Scientist: The target is a RelE/StbE family addiction module toxin from Methylopila.

Target sequence: MIVRYTARARDHLRAIGDHIGQDDPIAAGRVLDRIGQAVSRLEAFPLSGRRGRRRGSYELLVPRLPYIVVYRMREDYVDILGVFHAARHPSTRTKP

Starting minibinder sequence: NLSPPSPAERERRRQLALFLPVAIEVLSKHLRQMKAKGSPKGDIRAVERSLREKRRMLREAQQ

This is the structural model for those sequences.
């Protein structure tokens, strides 16, 4: 499978890195690296995420970090649609 | 490189070339802010080292 980042997903990553880096730039770089590593594994293991809220979408929890990668599988592609903080994403909230 | 990269390695390099510019942009912005506000020199050097490594990785990914 070929992994593709949408412009929206790249904007989300930029916002995450900007926010963390206000207090800890070294941590910002590390978090972005870990998200990138988790996404790269979808190339070989595209079904490691659980089903998302929208039909055809999937959600991968980044190991040991509070971030969820939302993606869609196509025939030959994994499209990264966005990256969200787990506390603010509906699929990780057990209550409305 | 004496042999061409495999299709899988070529795609991995492409993924890095799309991701790394975001990481470099974010760290560069923060480095400028750290220097402007006089952050500890050790912290500045740590970010500079991380930027050098990411820029190196980006160059390799674009070959």
């Amino acid at each position: 499978m070929i992994v593709r980042y949408t412009a929206r997903a790249r904007d989300h990553l930029r916002a995450i890195g900007d926010h963390i880096g206000q207090d800890d730039p070294i941590a910002a770089g590390r978090v972005l690296d870990r998200i990138g590593q988790a996404v790269s594994r979808l190339e070989a293991f595209p079904l490691s995420g659980r089903r998302g809220r929208r039909r055809g979408s999937y959600e991968l929890l980044v190991p040991r970090l509070p971030y969820i990668v939302v993606y869609r599988m196509r025939e030959d592609y994994v499209d990264i649609l966005g990256v969200f903080h787990a506390a603010r994403h509906p699929s990780t909230r057990t209550k409305p | 490189n004496l042999s061409p990269p495999s299709p899988a390695e070529r795609e991995r390099r492409r993924q890095l070339a799309l991701f790394l510019p975001v990481a470099i942009e974010v760290l560069s912005k923060h480095l400028r802010q750290m220097k402007a506000k006089g952050s500890p020199k050790g912290d500045i050097r740590a970010v500079e080292r991380s930027l050098r490594e990411k820029r190196r990785m980006l160059r390799e990914a674009q070959q």

Colleague: All structures and binding effects discussed here are computed predictions, not measurements.

Scientist: What does His30Lys do in the binder's first helix?

Colleague: It is predicted to impair binding severely. His30 hydrogen-bonds to the backbone of target Gly17 and rests against Asp18, Gly21 and Pro25. With lysine, the binder has no reliable placement. A flexible, charged chain may be a poor substitute for a flat ring on this glycine-rich stretch of helix.

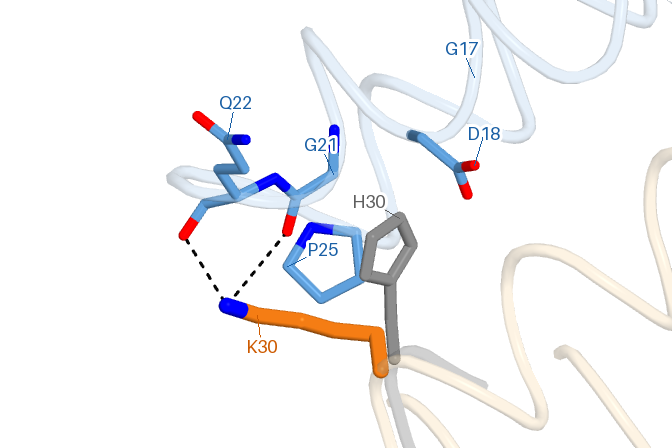
His30Lys near target Gly17, Asp18, Gly21 and Pro25, with the old side chain gray, the new one orange and target residues blue. The close-ups each come from a single predicted structure, whose polar contacts are dashed; some don't hold up in repeat predictions, and the text doesn't count them.

Scientist: Back on the starting design, what about Pro7Arg?

Colleague: The ranking is essentially unchanged. Position 7 lies early in the binder's first helix, where neither proline nor arginine keeps a lasting contact with the target. The starting design remains the current lead.

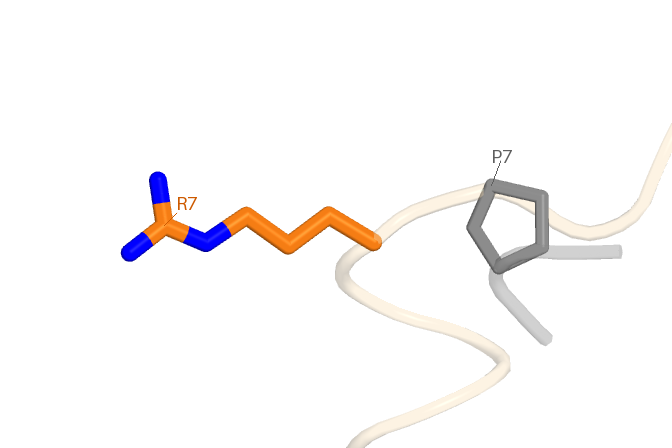
Pro7Arg, with no target residue near enough to be drawn.

Scientist: And Leu18Val, further along that helix?

Colleague: It scores about level with the current lead and is not kept. Leucine only grazes target Arg10, while valine sits against target Tyr5. Exchanging one small contact for another appears to make little difference.

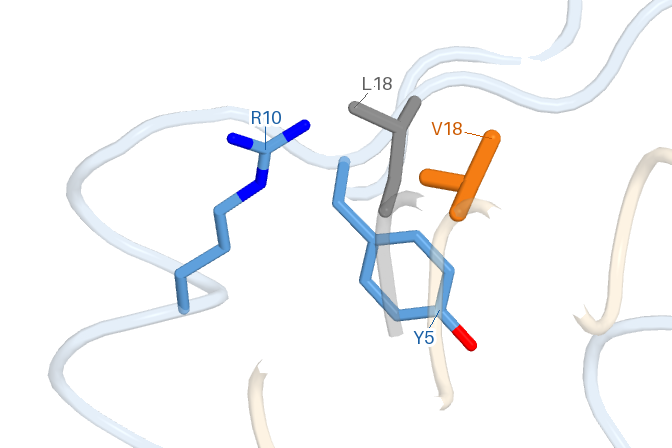
Leu18Val beside target Tyr5 and Arg10.

Scientist: How does Phe19Tyr/Val22Trp/Val26Gln fare?

Colleague: It ranks far worse. These positions share a face of the first helix. Phe19 meets target Tyr5, Leu13, Leu32, Asp33 and Gly36; Val22 meets target Arg10, Leu13 and Arg14; and Val26 meets target Arg14, Gly17 and Leu32. The edited binder has no dependable docking position. Added bulk and polarity probably disrupt this hydrophobic stripe, though no single edit can be blamed.

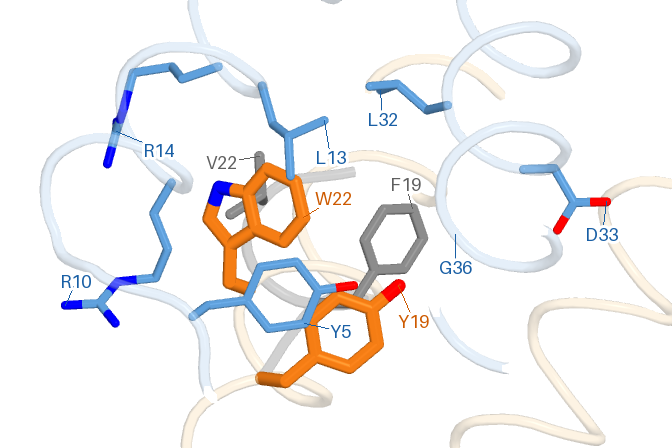
Phe19Tyr/Val22Trp among target Tyr5, Arg10, Leu13, Arg14 and Leu32.

Scientist: What happens with His30Phe?

Colleague: The modelled interaction holds about steady, so histidine stays. Phenylalanine gives up the hydrogen bond to target Gly17 but still covers Asp18, Gly21 and Pro25, and adds Gln22. Binder Val47 also picks up target Ile26. Taken with the lysine result, this suggests that a ring lying on the helix matters more than that particular hydrogen bond.

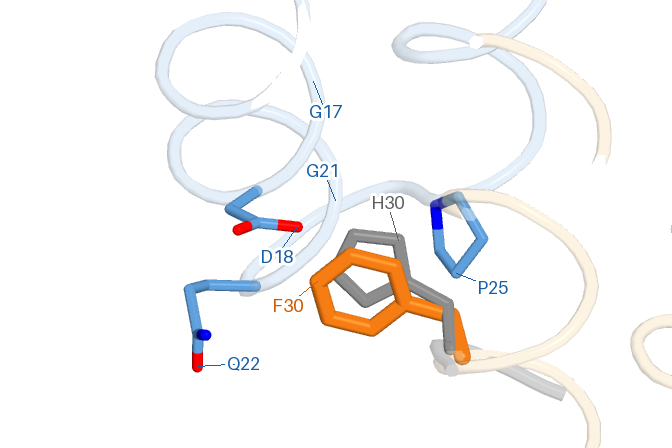
His30Phe with target Gly17, Asp18, Gly21, Gln22 and Pro25.

Scientist: What about Val26His alone?

Colleague: That design scores far below the current lead. Valine nestles among target Arg14, Gly17 and Leu32, whereas histidine leaves the complex without a trustworthy arrangement. The site seems to suit a compact, nonpolar side chain, which also fits the earlier design carrying glutamine there.

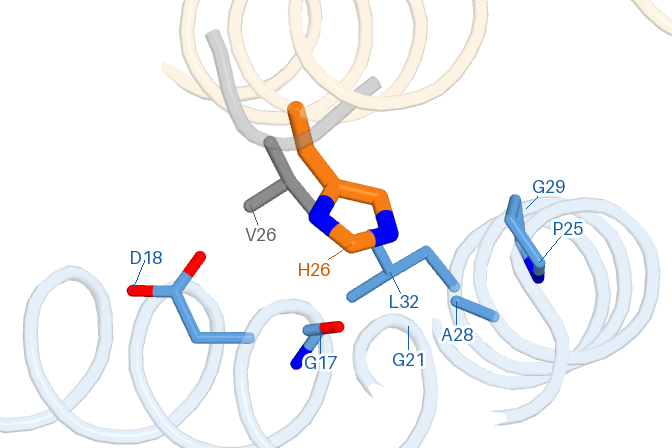
Val26His near target Gly17, Asp18, Ala28 and Leu32.

Scientist: And Leu16Lys, also in the first helix?

Colleague: It is predicted to improve binding, and this design becomes the current lead. Leucine has no consistent partner, but lysine forms a salt bridge with target Glu43. Binder Gln15 also gains contact with target Arg4. The likely benefit is a positive charge placed within reach of an acidic side chain.

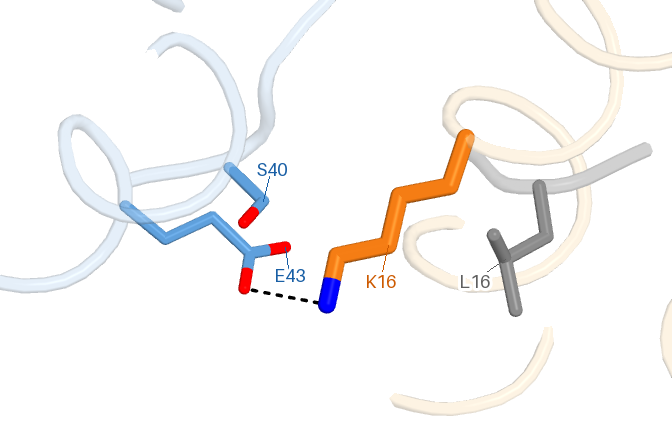
Leu16Lys beside target Ser40 and Glu43.

Scientist: From there, what does Asn1Gln/Lys16Leu/His30Phe give?

Colleague: The modelled interaction gets weaker. Binder position 1, in the terminal loop, has no stable contact either way. Phe30 again trades the hydrogen bond to target Gly17 for contact with Gln22, while binder Val47 reaches target Ile26. Leu16 loses the bridge to target Glu43 and merely brushes Ser40. Since His30Phe alone is neutral, undoing Lys16 is the likeliest cause, and the lysine stays.

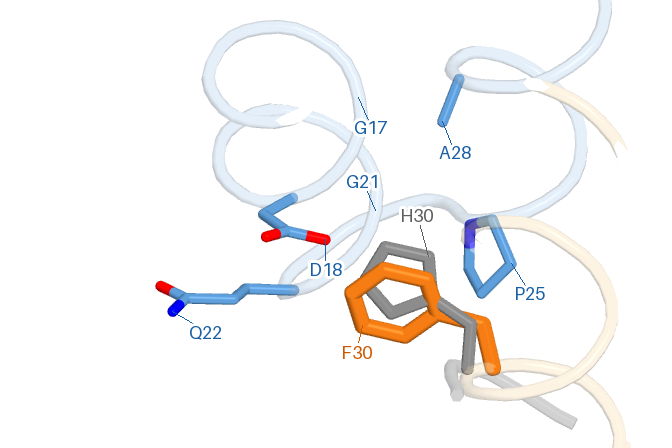
His30Phe among target Gly17, Asp18, Gly21, Gln22, Pro25 and Ala28.

Scientist: How about Gln15Leu/Val22Tyr?

Colleague: It ranks far worse. In the current lead, Gln15 lies against target Ile2 and Arg4 on a strand, and Val22 against target Arg10, Leu13 and Arg14 on a helix. After the edits, no convincing bound arrangement emerges. Tyrosine may be too large for valine's place, but its effect cannot be separated from that of Gln15Leu.

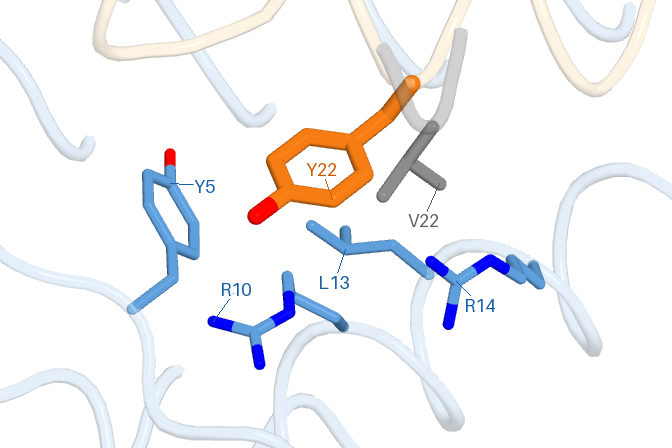
Val22Tyr near target Tyr5, Arg10, Leu13 and Arg14.

Scientist: What does Gln33Arg/Ser50Trp do, with an edit in each helix?

Colleague: The modelled interaction gets much stronger, making this the current lead. Neither original residue engages the target steadily. Trp50 now lies over target Gly29 and Asp33 and hydrogen-bonds to Asp33, while binder Arg33 just reaches target Gly21 and Gln22. Binder Leu27 gains target Ala28, and binder Val26 exchanges target Leu32 for Asp18. Glycine leaves room for a broad ring, and tryptophan's ring NH can donate to a carboxylate. That makes Trp50 a plausible contributor, although neither edit is tested alone.

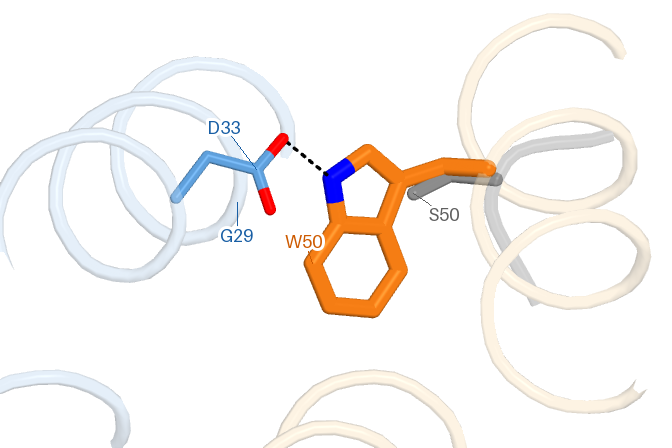
Ser50Trp with target Gly29 and Asp33.

Scientist: With those carried forward, what about Leu27Met?

Colleague: Predicted binding hardly changes, and the edit is not adopted. From the first helix, both side chains touch target Ala28 and Gly29, so either hydrophobic residue seems to serve.

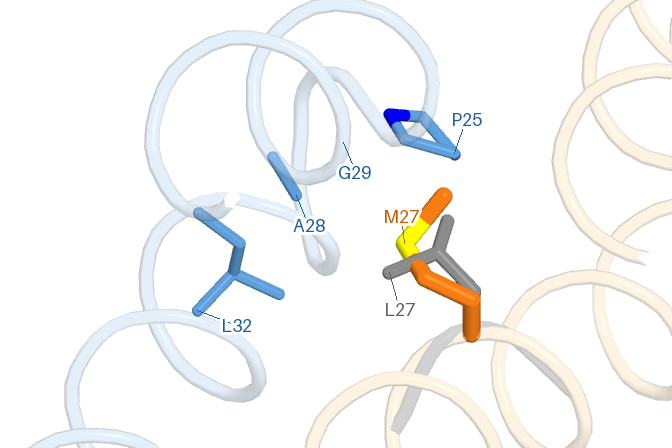
Leu27Met near target Pro25, Ala28, Gly29 and Leu32.

Scientist: And Ala23Leu, a helical turn away?

Colleague: It scores far below the current lead. Alanine scarcely reaches target Leu32, while leucine presses against it. Binder Leu27, however, loses target Ala28 and Gly29. Binder Val26 shifts from target Asp18 to Leu32, and Trp50 adds target Ile26 and Arg30. My inference is that, with these particular neighbours, the extra bulk changes how the helices sit, costing more than the new contacts return.

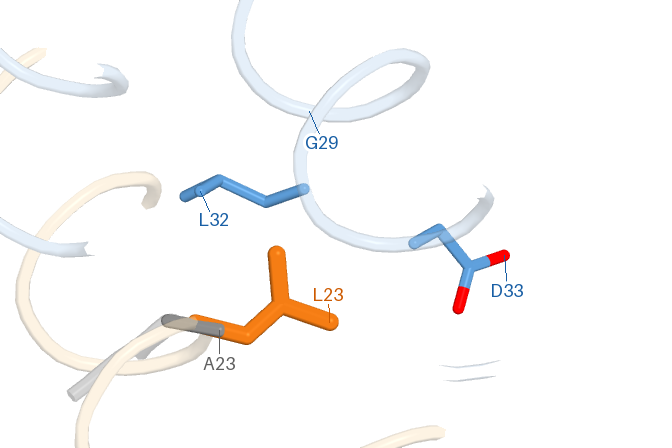
Ala23Leu beside target Gly29, Leu32 and Asp33.

Scientist: What is the result for Ala23Met/His30Lys?

Colleague: The pair is predicted to impair binding greatly. Ala23's light touch on target Leu32 and His30's contacts around target Gly17 and Gly21 give way to an uncertain placement. His30Lys is very damaging alone and could account for this, so we learn little about methionine at binder position 23.

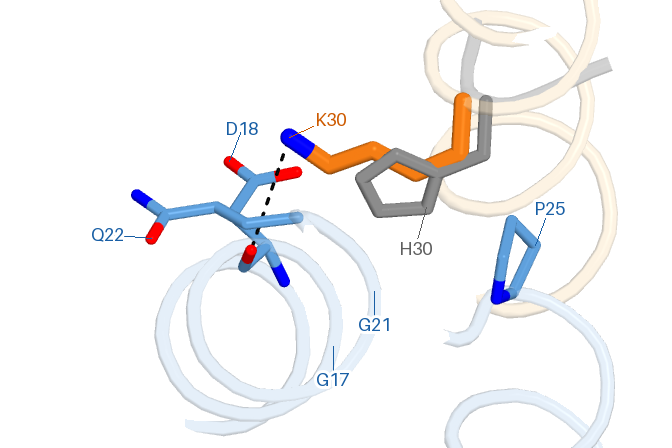
His30Lys with target Gly17, Asp18, Gly21, Gln22 and Pro25.

Scientist: How does Arg12Lys/Lys16Arg/Leu27Met compare?

Colleague: It ranks about the same, leaving the current lead in place. Binder position 12 still touches target Ile2 and Glu43. Arg16 preserves the salt bridge to target Glu43 and also leans on it, and Met27 retains target Ala28 and Gly29. Each edit conserves charge or hydrophobic character, which probably explains the tolerance.

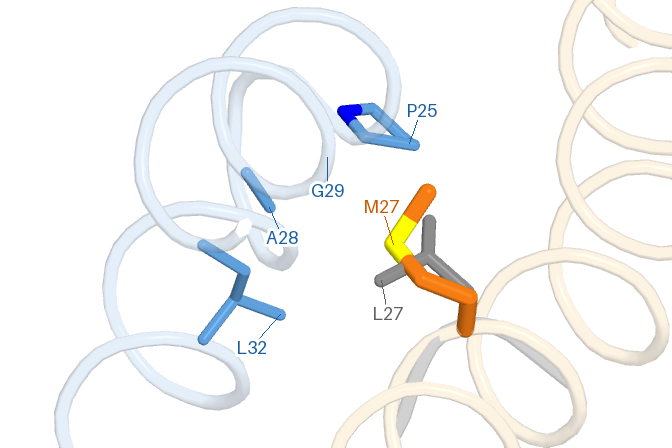
Leu27Met alongside target Pro25, Ala28, Gly29 and Leu32.

Scientist: And Phe19Trp/Val22Ser/Lys29Gln?

Colleague: The modelled interaction gets far weaker. Beforehand, Phe19 contacts target Tyr5, Leu13, Leu32 and Gly36, Val22 contacts target Arg10, Leu13 and Arg14, and Lys29 pairs with target Asp18. Afterwards, the binder cannot be placed with confidence. The larger ring, the small polar serine or the lost charge could each contribute.

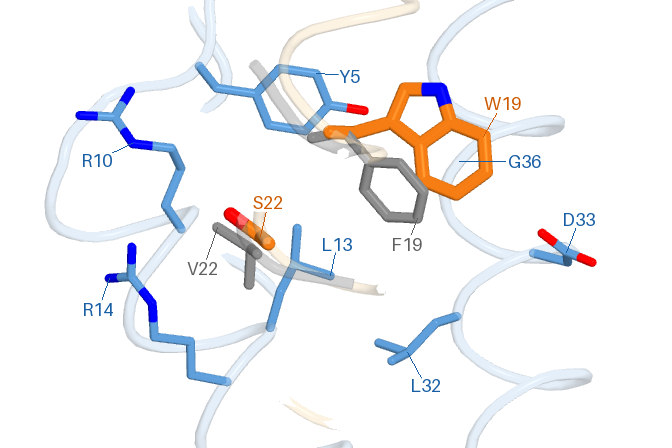
Phe19Trp/Val22Ser among target Tyr5, Arg10, Leu13, Arg14 and Leu32.

Scientist: What about Ala23Leu/Leu27Met/Glu53Arg?

Colleague: It scores above the current lead and replaces it. Leu23 rests on target Leu32, which alanine only skims, and Met27 holds target Ala28 and Gly29 while adding Leu32. In the second helix, Glu53 has no regular partner, but Arg53 forms a salt bridge with target Asp33. Binder Glu11 gains packing and a hydrogen bond with target Tyr77, and Trp50 hydrogen-bonds to the backbone of target Gly29. In exchange, binder Lys16, Phe19 and Val22 lose target Glu43, Leu32 and Leu13, respectively.

Ala23Leu alone ranks far worse and Leu27Met alone is neutral, so context matters. Flexible methionine may accommodate Leu23, the new charge pair may outweigh its cost, or both.

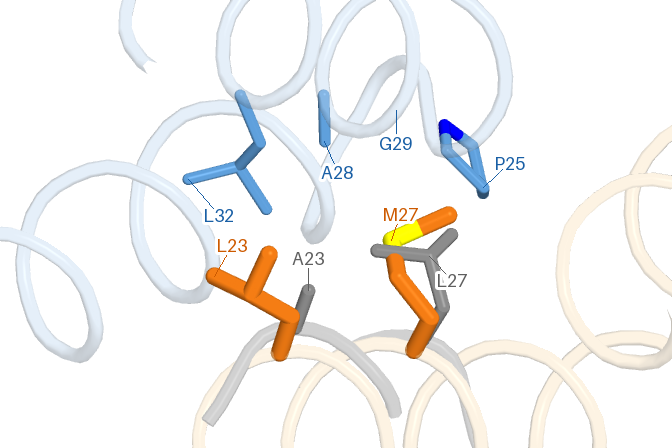
Ala23Leu/Leu27Met near target Pro25, Ala28, Gly29 and Leu32.

Scientist: Which design is best overall?

Colleague: That one, carrying Leu16Lys/Ala23Leu/Leu27Met/Gln33Arg/Ser50Trp/Glu53Arg. It ranks far better than the start, with a confidently predicted interface.

Final sequence: NLSPPSPAERERRRQKALFLPVLIEVMSKHLRRMKAKGSPKGDIRAVERWLRRKRRMLREAQQ

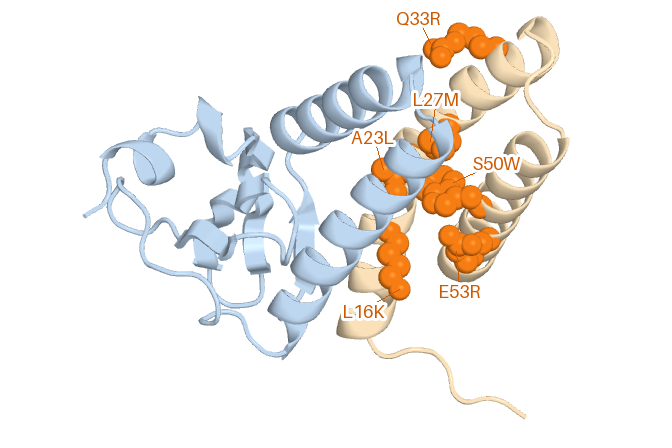
The final complex, with the target pale blue, the binder pale orange and side chains that differ from the start as orange spheres.

Scientist: So what does this target want from a binder?

Colleague: The predictions favor a hydrophobic stripe on the binder's first helix: Phe19 against target Tyr5 and Leu13, and compact valines at 22 and 26 along target Arg10, Arg14 and Gly17. They also favor rings over the target's helical glycines, with histidine or phenylalanine at binder position 30 near target Gly21, and tryptophan at 50 over target Gly29. Leu23 against target Leu32 is favored only in the design that also carries Met27 and Arg53.

Around that core, the best design matches charges. Binder Glu25 pairs with target Arg14, Lys29 with target Asp18, and Arg53 and Lys54 with target Asp33. Binder Arg33 hydrogen-bonds to the target backbone at Gly21 and Gln22, and Glu11 to target Tyr77. A positive charge at binder position 16 is favored when introduced, though its salt bridge is absent from the final model.

The predictions argue against lysine at binder position 30, histidine at 26, leucine at 23 on its own, and combined edits that put bulkier or more polar side chains at 19, 22 and 26.